User: The target is a putative TolA protein from Segniliparus, possibly one domain of it, and the binder is an 85-residue minibinder.
Target sequence: MAKADDLYLMQLELQKRTKASMQAVDQGFQAIRDEERRQADQREKRAEQEAAATPEGRARAAWDAASDPRRWGSYEDEEG
Starting binder sequence: MKKITKILKKLEKKRKRIQKKIRRAMSKTLKKAQPAAAGPPTPENDREYDALLEELKSLSDLFLKVNKIFHFSIAFLFKLAKKLN

Folding the sequences together gives this model.
């Protein structure tokens, strides 16, 4: 088999290997971006559920904006 | 999470730069190998062709090793991102 044919087949194999390796790394970066988005969506849904589920939670959130930030067996984890 | 995102952006930029350098070196080596492969089967052409093939294999191995390092780094940062949730 001529050297030119062997080089062509090797070039195709190298292209496949490099492409697959790049795709694996790209998938890793995308997985972290997807996880970040999922966590942000979860935080948003939890905040909506807490606000809707407990009138005391809404009143406490408004009250905490003006008073002591210490938490006592309740929903609120954020202090601004 | 914002600090991990900044590290990821820097890591992705560095990965793209290093991958580009290695792919350019492989492309250069391929361009040199083509006339050596197509030319007459002289001892000079055969030695040059064999050396260029070894260089290509070394560059391909380097490319895969570099990508493995980035893959492990990303996997580690992914675990940190989940723990900081």
């Amino acid at each position: 088999m001529a050297k030119a044919d062997d080089l062509y087949l090797m070039q195709l194999e190298l292209q496949k290997r490099t492409k697959a390796s790049m795709q694996a790394v790209d998938q890793g970066f995308q997985a972290i971006r997807d996880e970040e988005r999922r966590q942000a969506d979860q935080r948003e849904k939890r905040a909506e559920q807490e606000a809707a589920a407990t009138p005391e939670g809404r009143a406490r959130a408004a009250w905490d904006a003006a008073s002591d930030p210490r938490r006592w067996g309740s929903y609120e984890d954020e202090e601004g | 999470m914002k600090k991990i995102t900044k590290i990821l952006k820097k890591l992705e930029k560095k990965r793209k730069r290093i991958q580009k350098k290695i792919r350019r070196a492989m492309s250069k080596t391929l361009k040199k190998a083509q006339p050596a492969a197509a030319g007459p089967p002289t001892p000079e052409n055969d030695r040059e062709y064999d050396a260029l093939l070894e260089e290509l294999k070394s560059l391909s191995d380097l490319f895969l090793k570099v990508n493995k390092i980035f893959h492990f780094s990303i996997a580690f940062l992914f675990k940190l991102a989940k723990k900081l949730n």
Where does the binder sit?

Advisor: It lies along a helical stretch of the target, from Lys3 to Arg43. Binder helix 1 starts near the target's Glu36 and ends near its Lys3; helix 2 runs back the other way. Between them they cover a nonpolar strip on the target (Leu7, Met10, Leu14, Met22, Val25, Phe29, Ile32) edged with charge. Binder Glu12 pairs with target Arg33, Arg15 with Asp26, and Asp46 with Lys3. The structures and the direction of every binding change discussed here are computational predictions, unconfirmed by measurement, so whether any of these designs binds is unknown.

User: Take Ala81Leu, near the end of helix 2. What does it do?

Advisor: Ala81 offers the target only a hydrogen bond from its backbone to Gln39. With leucine, computed binding goes up, so Leu81 is carried forward into the parent sequence. The backbone bond stays, and the side chain now reaches Glu35, Glu36 and Gln39. The likely reason is the extra nonpolar surface, which can cover the carbon-rich parts of those residues.

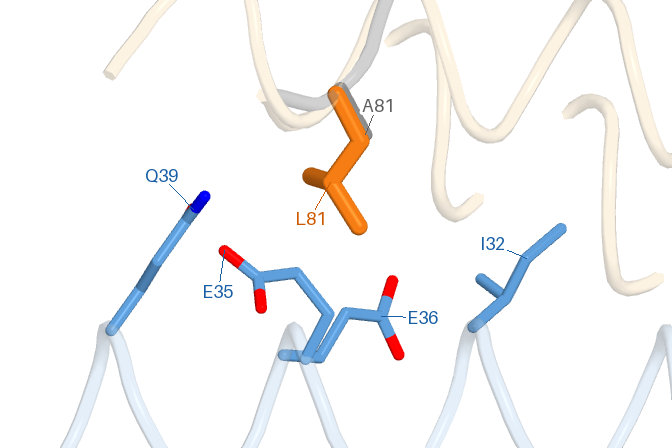
Ala81Leu, with the old side chain in gray, the new one in orange and target residues Ile32, Glu35, Glu36 and Gln39 in blue. Dashes in these pictures mark polar contacts in a single prediction; a bond that most other predictions lack is treated as absent in the text.

User: And Phe63Val, in the middle of helix 2?

Advisor: Phe63 lies against the target's Thr18 and Met22. The variant is predicted to bind worse, and the parent sequence stands. Val63 still meets Thr18 but no longer Met22; valine is probably too small to cover both.

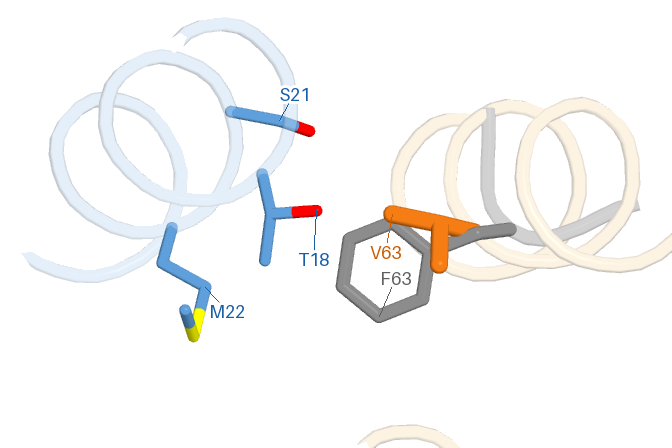
Phe63Val beside target residues Thr18, Ser21 and Met22.

User: What about four substitutions along helix 1: Leu8Trp/Met26Phe/Leu30Phe/Ala33Ser?

Advisor: In the parent sequence, Leu8 contacts the target's Phe29 and Ile32, Met26 contacts Leu14, Leu30 contacts Leu7 and Gln11, and Ala33 contacts Leu7. Together the substitutions bring a large predicted loss, and none is kept. The model finds no dependable placement for this variant, so there are no new contacts to compare. Three bulkier aromatic side chains in one helix may be hard to accommodate, but no single change can be blamed.

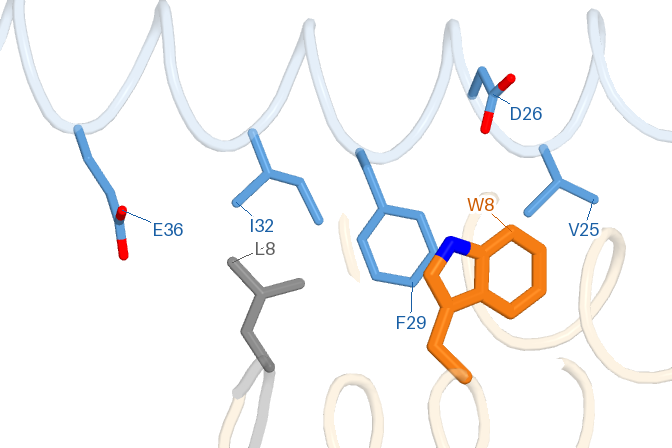
Leu8Trp, with the variant laid onto the parent's pose, near target residues Val25, Asp26, Phe29, Ile32 and Glu36.

User: Now helix 2: Leu56Gln/Leu64Phe/Leu77Phe/Phe78Tyr.

Advisor: Leu56 touches the target's Met10 and Leu14, Leu64 touches Arg17, Leu77 only grazes Ile32, and Phe78 covers Ala31, Ile32 and Glu35. Predicted affinity is essentially unchanged, and the parent sequence is kept. Gln56 loses Met10, while Phe64 adds Thr18 and Ser21. Phe77 and Tyr78 keep their predecessors' contacts. Elsewhere, Leu8 lets go of Phe29, Gln34 of Leu7, and Ser60 of its hydrogen bond to Arg17. Gains and losses may simply offset each other.

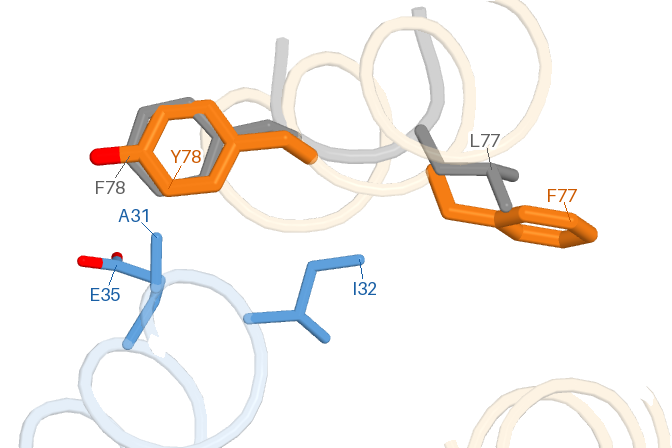
Phe78Tyr and Leu77Phe near target residues Ala31, Ile32 and Glu35.

User: Consider Asp46Gln/Phe78Arg/Leu81Val/Asn85Ser.

Advisor: Asp46 forms a salt bridge with the target's Lys3. Phe78 covers Ala31, Ile32 and Glu35, Leu81 lies along Glu35, Glu36 and Gln39, and Asn85 meets Gln39. This combination is predicted to diminish binding, so nothing carries over. Gln46 keeps only a hydrogen bond to Lys3, Arg78 no longer meets Glu35, and Val81 keeps its backbone bond but its side chain reaches only Glu35. Ser85 still touches Gln39. The thinner nonpolar cover at 78 and 81 is a plausible cause, though the four changes are not separated.

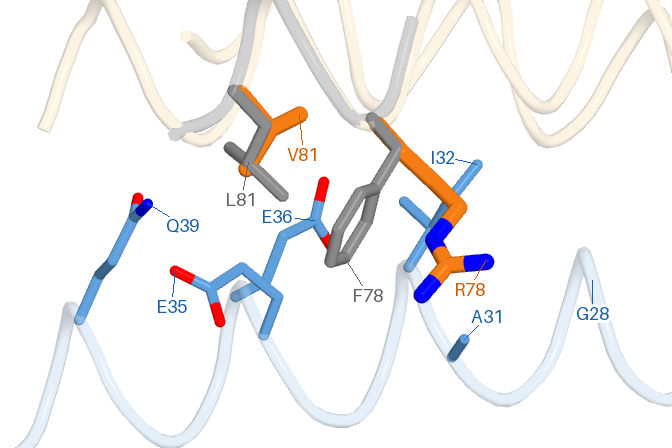
Leu81Val and Phe78Arg near target residues Gly28, Ala31, Ile32, Glu35, Glu36 and Gln39.

User: What does Asp46Asn do alone, at the start of helix 2?

Advisor: It replaces the acid that pairs with the target's Lys3. Computed binding stays about level, and Asp46 is retained. Asn46 gives up the charge pairing but makes a hydrogen bond to the same lysine, which may be enough to compensate.

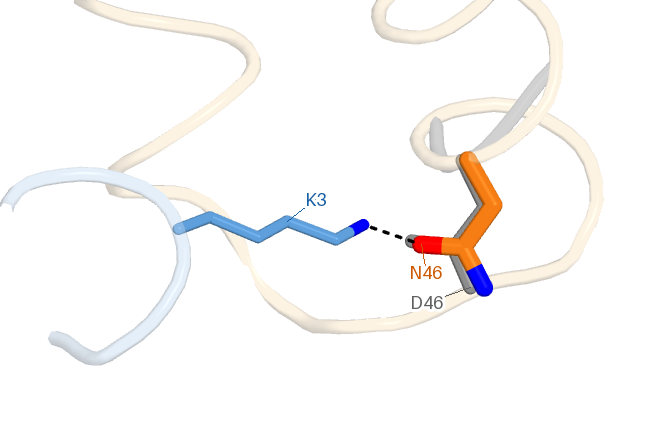
Asp46Asn beside target residue Lys3.

User: Next, Ile74Trp, further along helix 2.

Advisor: Ile74 sits against the target's Gly28, Phe29 and Ile32. The tryptophan variant is predicted to bind worse, leaving the parent sequence unchanged. Trp74 keeps Gly28 and Ile32 but misses Phe29. On helix 1, Leu11 also loses Phe29, and Glu12 loses its salt bridge with Arg33. The large ring system probably disturbs its neighbors more than it helps.

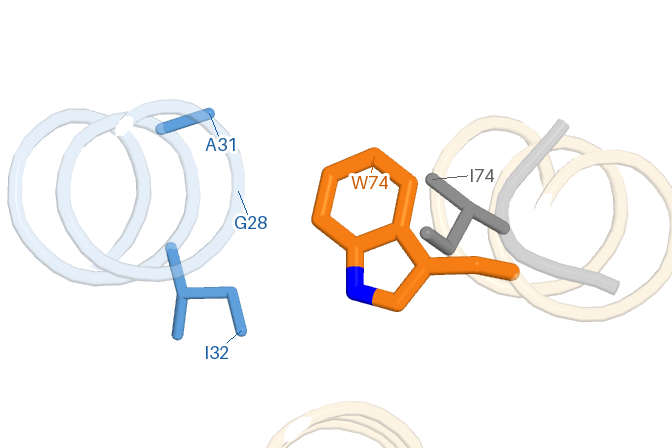
Ile74Trp, with the old binder laid onto the new pose, near target residues Gly28, Ala31 and Ile32.

User: How about Met26Ile/Leu77Lys, one change on each helix?

Advisor: Met26 rests against the target's Leu14, and Leu77 only brushes Ile32. Together the changes give a predicted loss, and neither is adopted. Ile26 hardly reaches Leu14, Lys77 has no lasting contact, and Leu8 drops Phe29. Weaker nonpolar contact fits the result, but the two substitutions cannot be told apart.

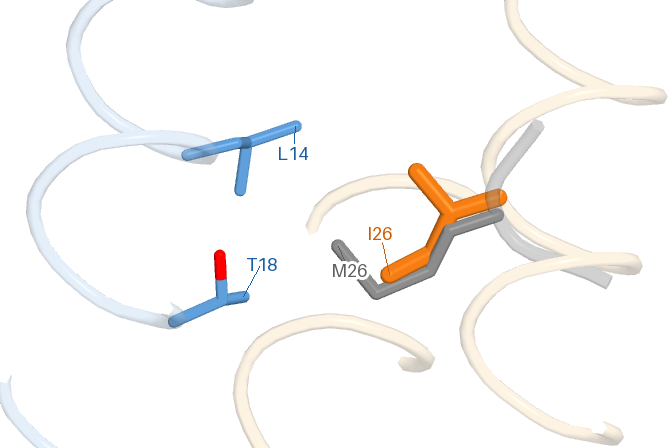
Met26Ile near target residues Leu14 and Thr18.

User: Then Leu53Met/His71Val, both on helix 2.

Advisor: Leu53 contacts the target's Met10, while His71 barely meets Ala24. The pair is predicted to boost binding, and both substitutions join the parent sequence. Met53 still touches Met10, and Val71 now lies against Ala24 and Val25, although Leu30 on helix 1 loses Leu7. A nonpolar side chain suits that alanine and valine better than histidine, so Val71 may contribute much of the gain; no variant tests it alone.

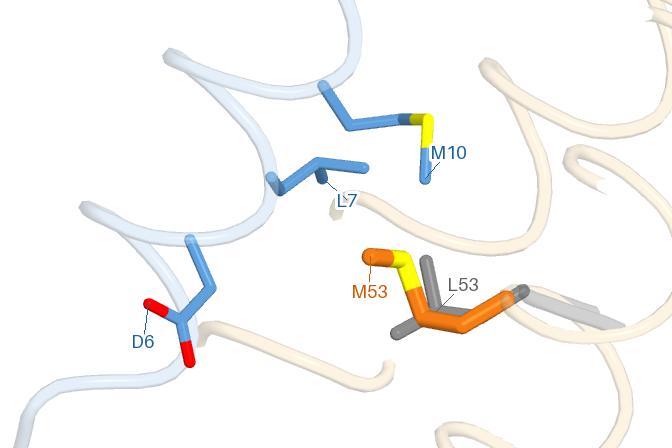
Leu53Met near target residues Asp6, Leu7 and Met10.

User: What follows from Tyr49Phe, near the start of helix 2?

Advisor: Tyr49 rests on the target's Lys3, and its side chain hydrogen-bonds to that lysine's backbone. Removing the hydroxyl leaves predicted affinity about where it was, and Tyr49 stays. Phe49 loses the hydrogen bond but touches Leu7 as well as Lys3. Met53 also gains Asp6 and Leu7, and Leu56 gains Met10. Added nonpolar contact may balance the lost polar one.

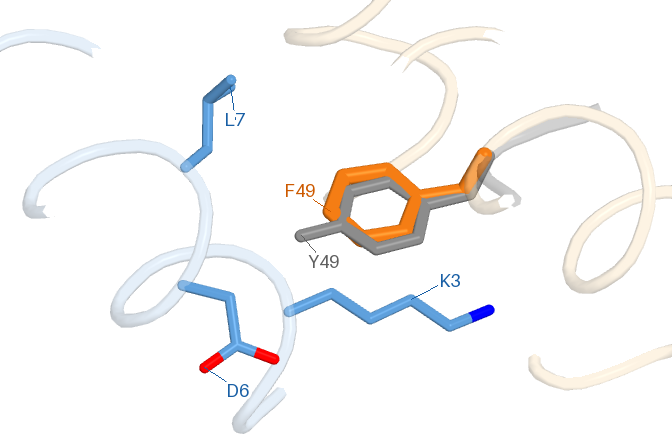
Tyr49Phe near target residues Lys3, Asp6 and Leu7.

User: Is Leu30 on helix 1 sensitive to Leu30Val?

Advisor: Leu30 now contacts the target's Gln11. The shorter side chain makes no clear difference to computed binding, and leucine is retained. Val30 meets the same glutamine, consistent with both residues being nonpolar.

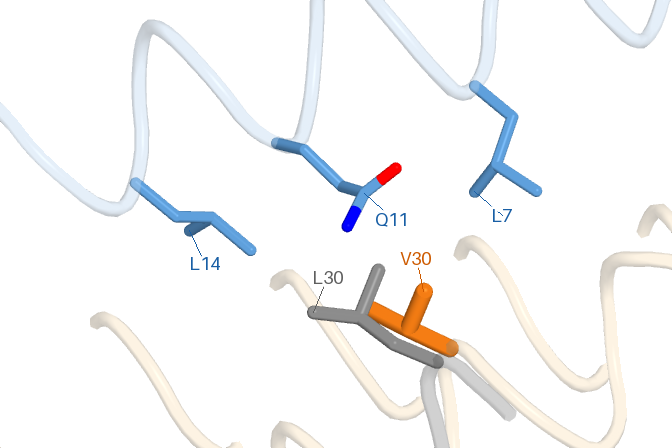
Leu30Val near target residues Leu7, Gln11 and Leu14.

User: Try Leu30Met/Gly39Ala/Lys57Leu/Phe78Gln.

Advisor: Leu30 touches the target's Gln11, Gly39 in the loop between the helices touches nothing on it, Lys57 meets Met10, and Phe78 covers Ala31, Ile32 and Glu35. The combined variant is predicted to bind about as well as the parent sequence, which is kept. Met30 adds Leu7, Ala39 remains out of contact, Leu57 still meets Met10, and Gln78 keeps only Ile32. Met53 gains Leu7, but Leu8 loses Phe29, Met26 loses Thr18, and Ser60 loses its hydrogen bond to Arg17. Again, gains may be masking losses.

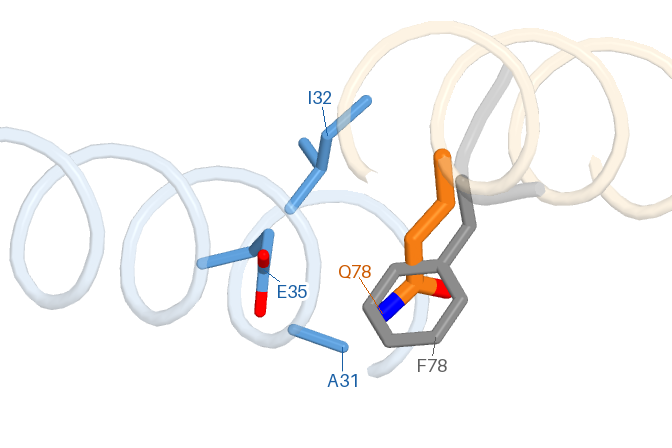
Phe78Gln near target residues Ala31, Ile32 and Glu35.

User: And Glu12Trp/Tyr49Asp?

Advisor: Glu12 touches the target's Phe29 and pairs with Arg33; Tyr49 rests on Lys3 and hydrogen-bonds to its backbone. Computed binding goes down sharply, and both original residues stay. The variant has no reliable modelled pose, so its contacts cannot be read. Losing the negative charge opposite Arg33 is one likely contributor, but Tyr49Asp may matter too.

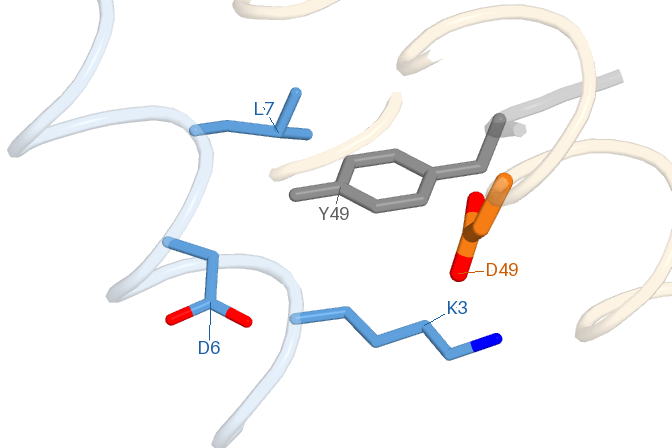
Tyr49Asp near target residues Lys3, Asp6 and Leu7.

User: Now Leu8Ala/Ile22His/Tyr49Phe/Ile74Ala, spread over both helices.

Advisor: Leu8 meets the target's Phe29 and Ile32, Ile22 faces no target residue closely, Tyr49 holds Lys3, and Ile74 meets Gly28, Phe29 and Ile32. Predicted affinity increases, and all four substitutions enter the parent sequence. Ala8 keeps Ile32, His22 just reaches Thr18, Phe49 contacts Lys3 and Leu7, and Ala74 keeps Gly28 and Phe29. Arg15 and Gln19 gain Met22, while Arg23 loses it and Met26 loses Thr18. Thr5 trades its hydrogen bond to Glu36 for simple contact. These contacts do not clearly explain the gain. Tyr49Phe was neutral alone, so the benefit probably depends on the other changes or on the combination.

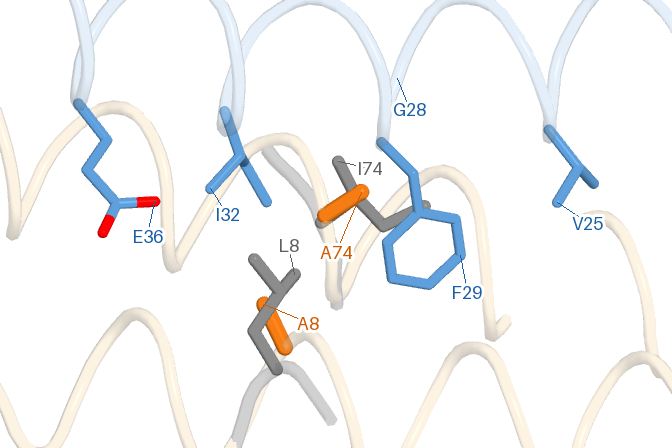
Ile74Ala and Leu8Ala near target residues Val25, Gly28, Phe29, Ile32 and Glu36.

User: What happens with Lys2Glu/Glu12Phe/Leu56Asp/Leu81Val?

Advisor: Lys2 sits near the target's Arg43, a like charge. Glu12 touches Phe29 and pairs with Arg33, Leu56 grazes Leu7 and Leu14, and Leu81 covers Glu35, Glu36 and Gln39 while its backbone bonds to Gln39. The result is a large predicted loss, and none of the four is kept. With no trustworthy pose, new contacts cannot be assigned. An acid at 56, beside two leucines, and the missing charge at 12 are both plausible causes.

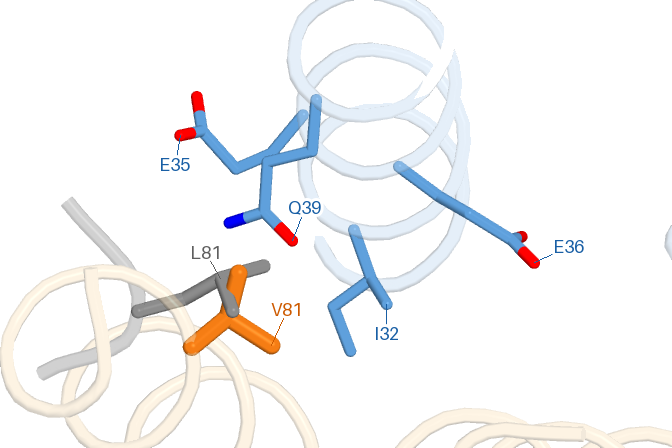
Leu81Val near target residues Ile32, Glu35, Glu36 and Gln39.

User: Consider Lys2Asp/Asn45Thr/Asn67Gln/Phe78Met.

Advisor: Lys2 is again near the target's Arg43, Asn45 skims Lys3, Asn67 hydrogen-bonds to Ser21 and touches Val25, and Phe78 covers Ala31, Ile32 and Glu35. Computed binding is practically unchanged, so the parent sequence remains. Asp2 makes no lasting contact, Thr45 still skims Lys3, Gln67 touches Ser21 and Val25 without the hydrogen bond, and Met78 keeps all of Phe78's contacts. Ala8 gains Phe29 and Met26 gains Leu14; Arg15 swaps its contact with Met22 for a hydrogen bond to that residue's backbone. Met78 probably holds up because it too is large and nonpolar.

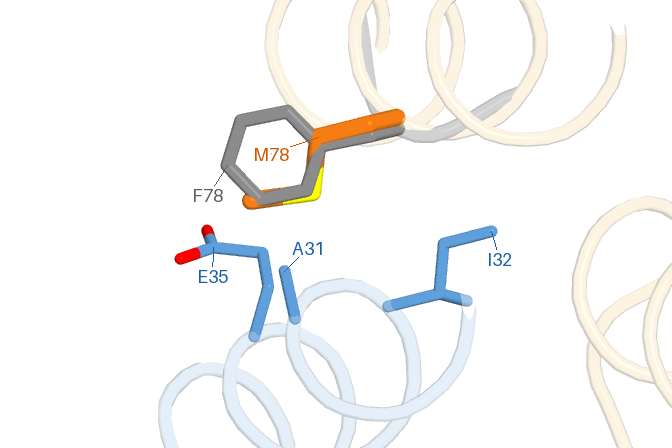
Phe78Met near target residues Ala31, Ile32 and Glu35.

User: Does Asn85Ser matter by itself, at the binder's tail?

Advisor: Asn85 only skirts the target's Arg38 and Gln39. The serine variant shows no real change in predicted affinity, and asparagine stays. Ser85 settles against Gln39 alone; one small polar residue replaces another at the edge.

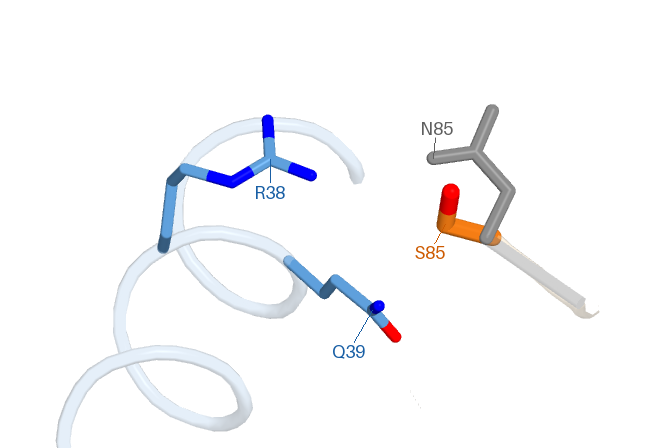
Asn85Ser near target residues Arg38 and Gln39.

User: And Asp46Asn/Lys57Gln?

Advisor: Asp46 contacts the target's Lys3 and forms a salt bridge with it, while Lys57 lightly touches Leu14. Predicted binding holds steady, and neither substitution is adopted. Asn46 hydrogen-bonds to Lys3, Gln57 lightly touches Met10, Leu14 and Arg17, and Ala36 adds a backbone hydrogen bond to Lys3. The new polar contacts may make up for the lost salt bridge.

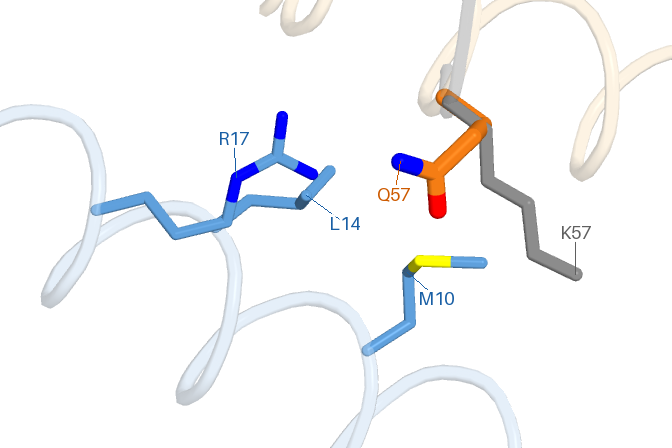
Lys57Gln near target residues Met10, Leu14 and Arg17.

User: Which sequence stands at the end, and how does it differ from the start?

Advisor: It is the parent sequence carrying Leu8Ala, Ile22His, Tyr49Phe, Leu53Met, His71Val, Ile74Ala and Ala81Leu. It is predicted to bind far better than the starting binder, with a confidently modelled interface.
Final binder sequence: MKKITKIAKKLEKKRKRIQKKHRRAMSKTLKKAQPAAAGPPTPENDREFDALMEELKSLSDLFLKVNKIFVFSAAFLFKLLKKLN

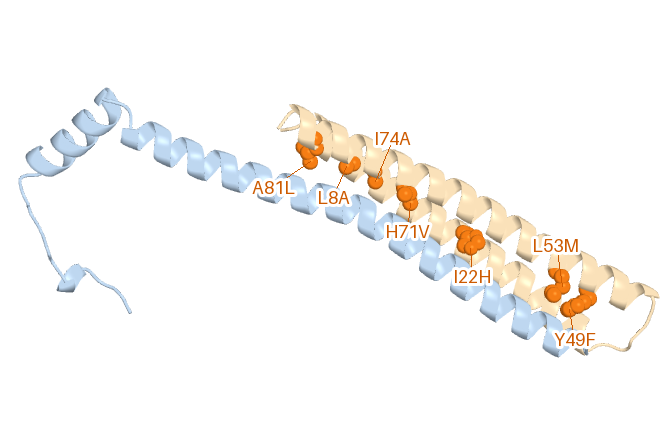
The whole final complex, with the target in pale blue, the binder in pale orange and the side chains that differ from the start as orange spheres.

User: So what does this target want from a binder?

Advisor: The predictions favor two helices that cover the nonpolar strip and respect the charges beside it. The clearest evidence comes from single substitutions: leucine is favored over alanine at 81, phenylalanine over valine at 63, and isoleucine over tryptophan at 74. Alanine at 74 and at 8 belongs to an improved combination, so modest side chains seem acceptable facing Phe29 and Ile32, while tryptophan is best avoided at 74 and is suspect at 8.

Near Lys3 and Leu7, position 49 accepts tyrosine or phenylalanine; aspartate there appears only in a failed combination. Met53 and Val71 improved the prediction together, so their separate worth is open. Position 30 tolerates leucine or valine.

For charge, keeping Glu12 opposite Arg33 looks prudent, since both combinations that replaced it with an aromatic residue fared far worse, though neither isolates it. Asp46 is less strict: asparagine serves about as well opposite Lys3. Position 78 tolerated tyrosine, glutamine and methionine in mixed variants, whereas arginine appeared in a weaker one. Serine for asparagine at 85 changes little.

What the predictions advise against is oversized aromatics where space seems limited, trimming the nonpolar contact at 63, and, more tentatively, placing an acid at 56 among the target's leucines.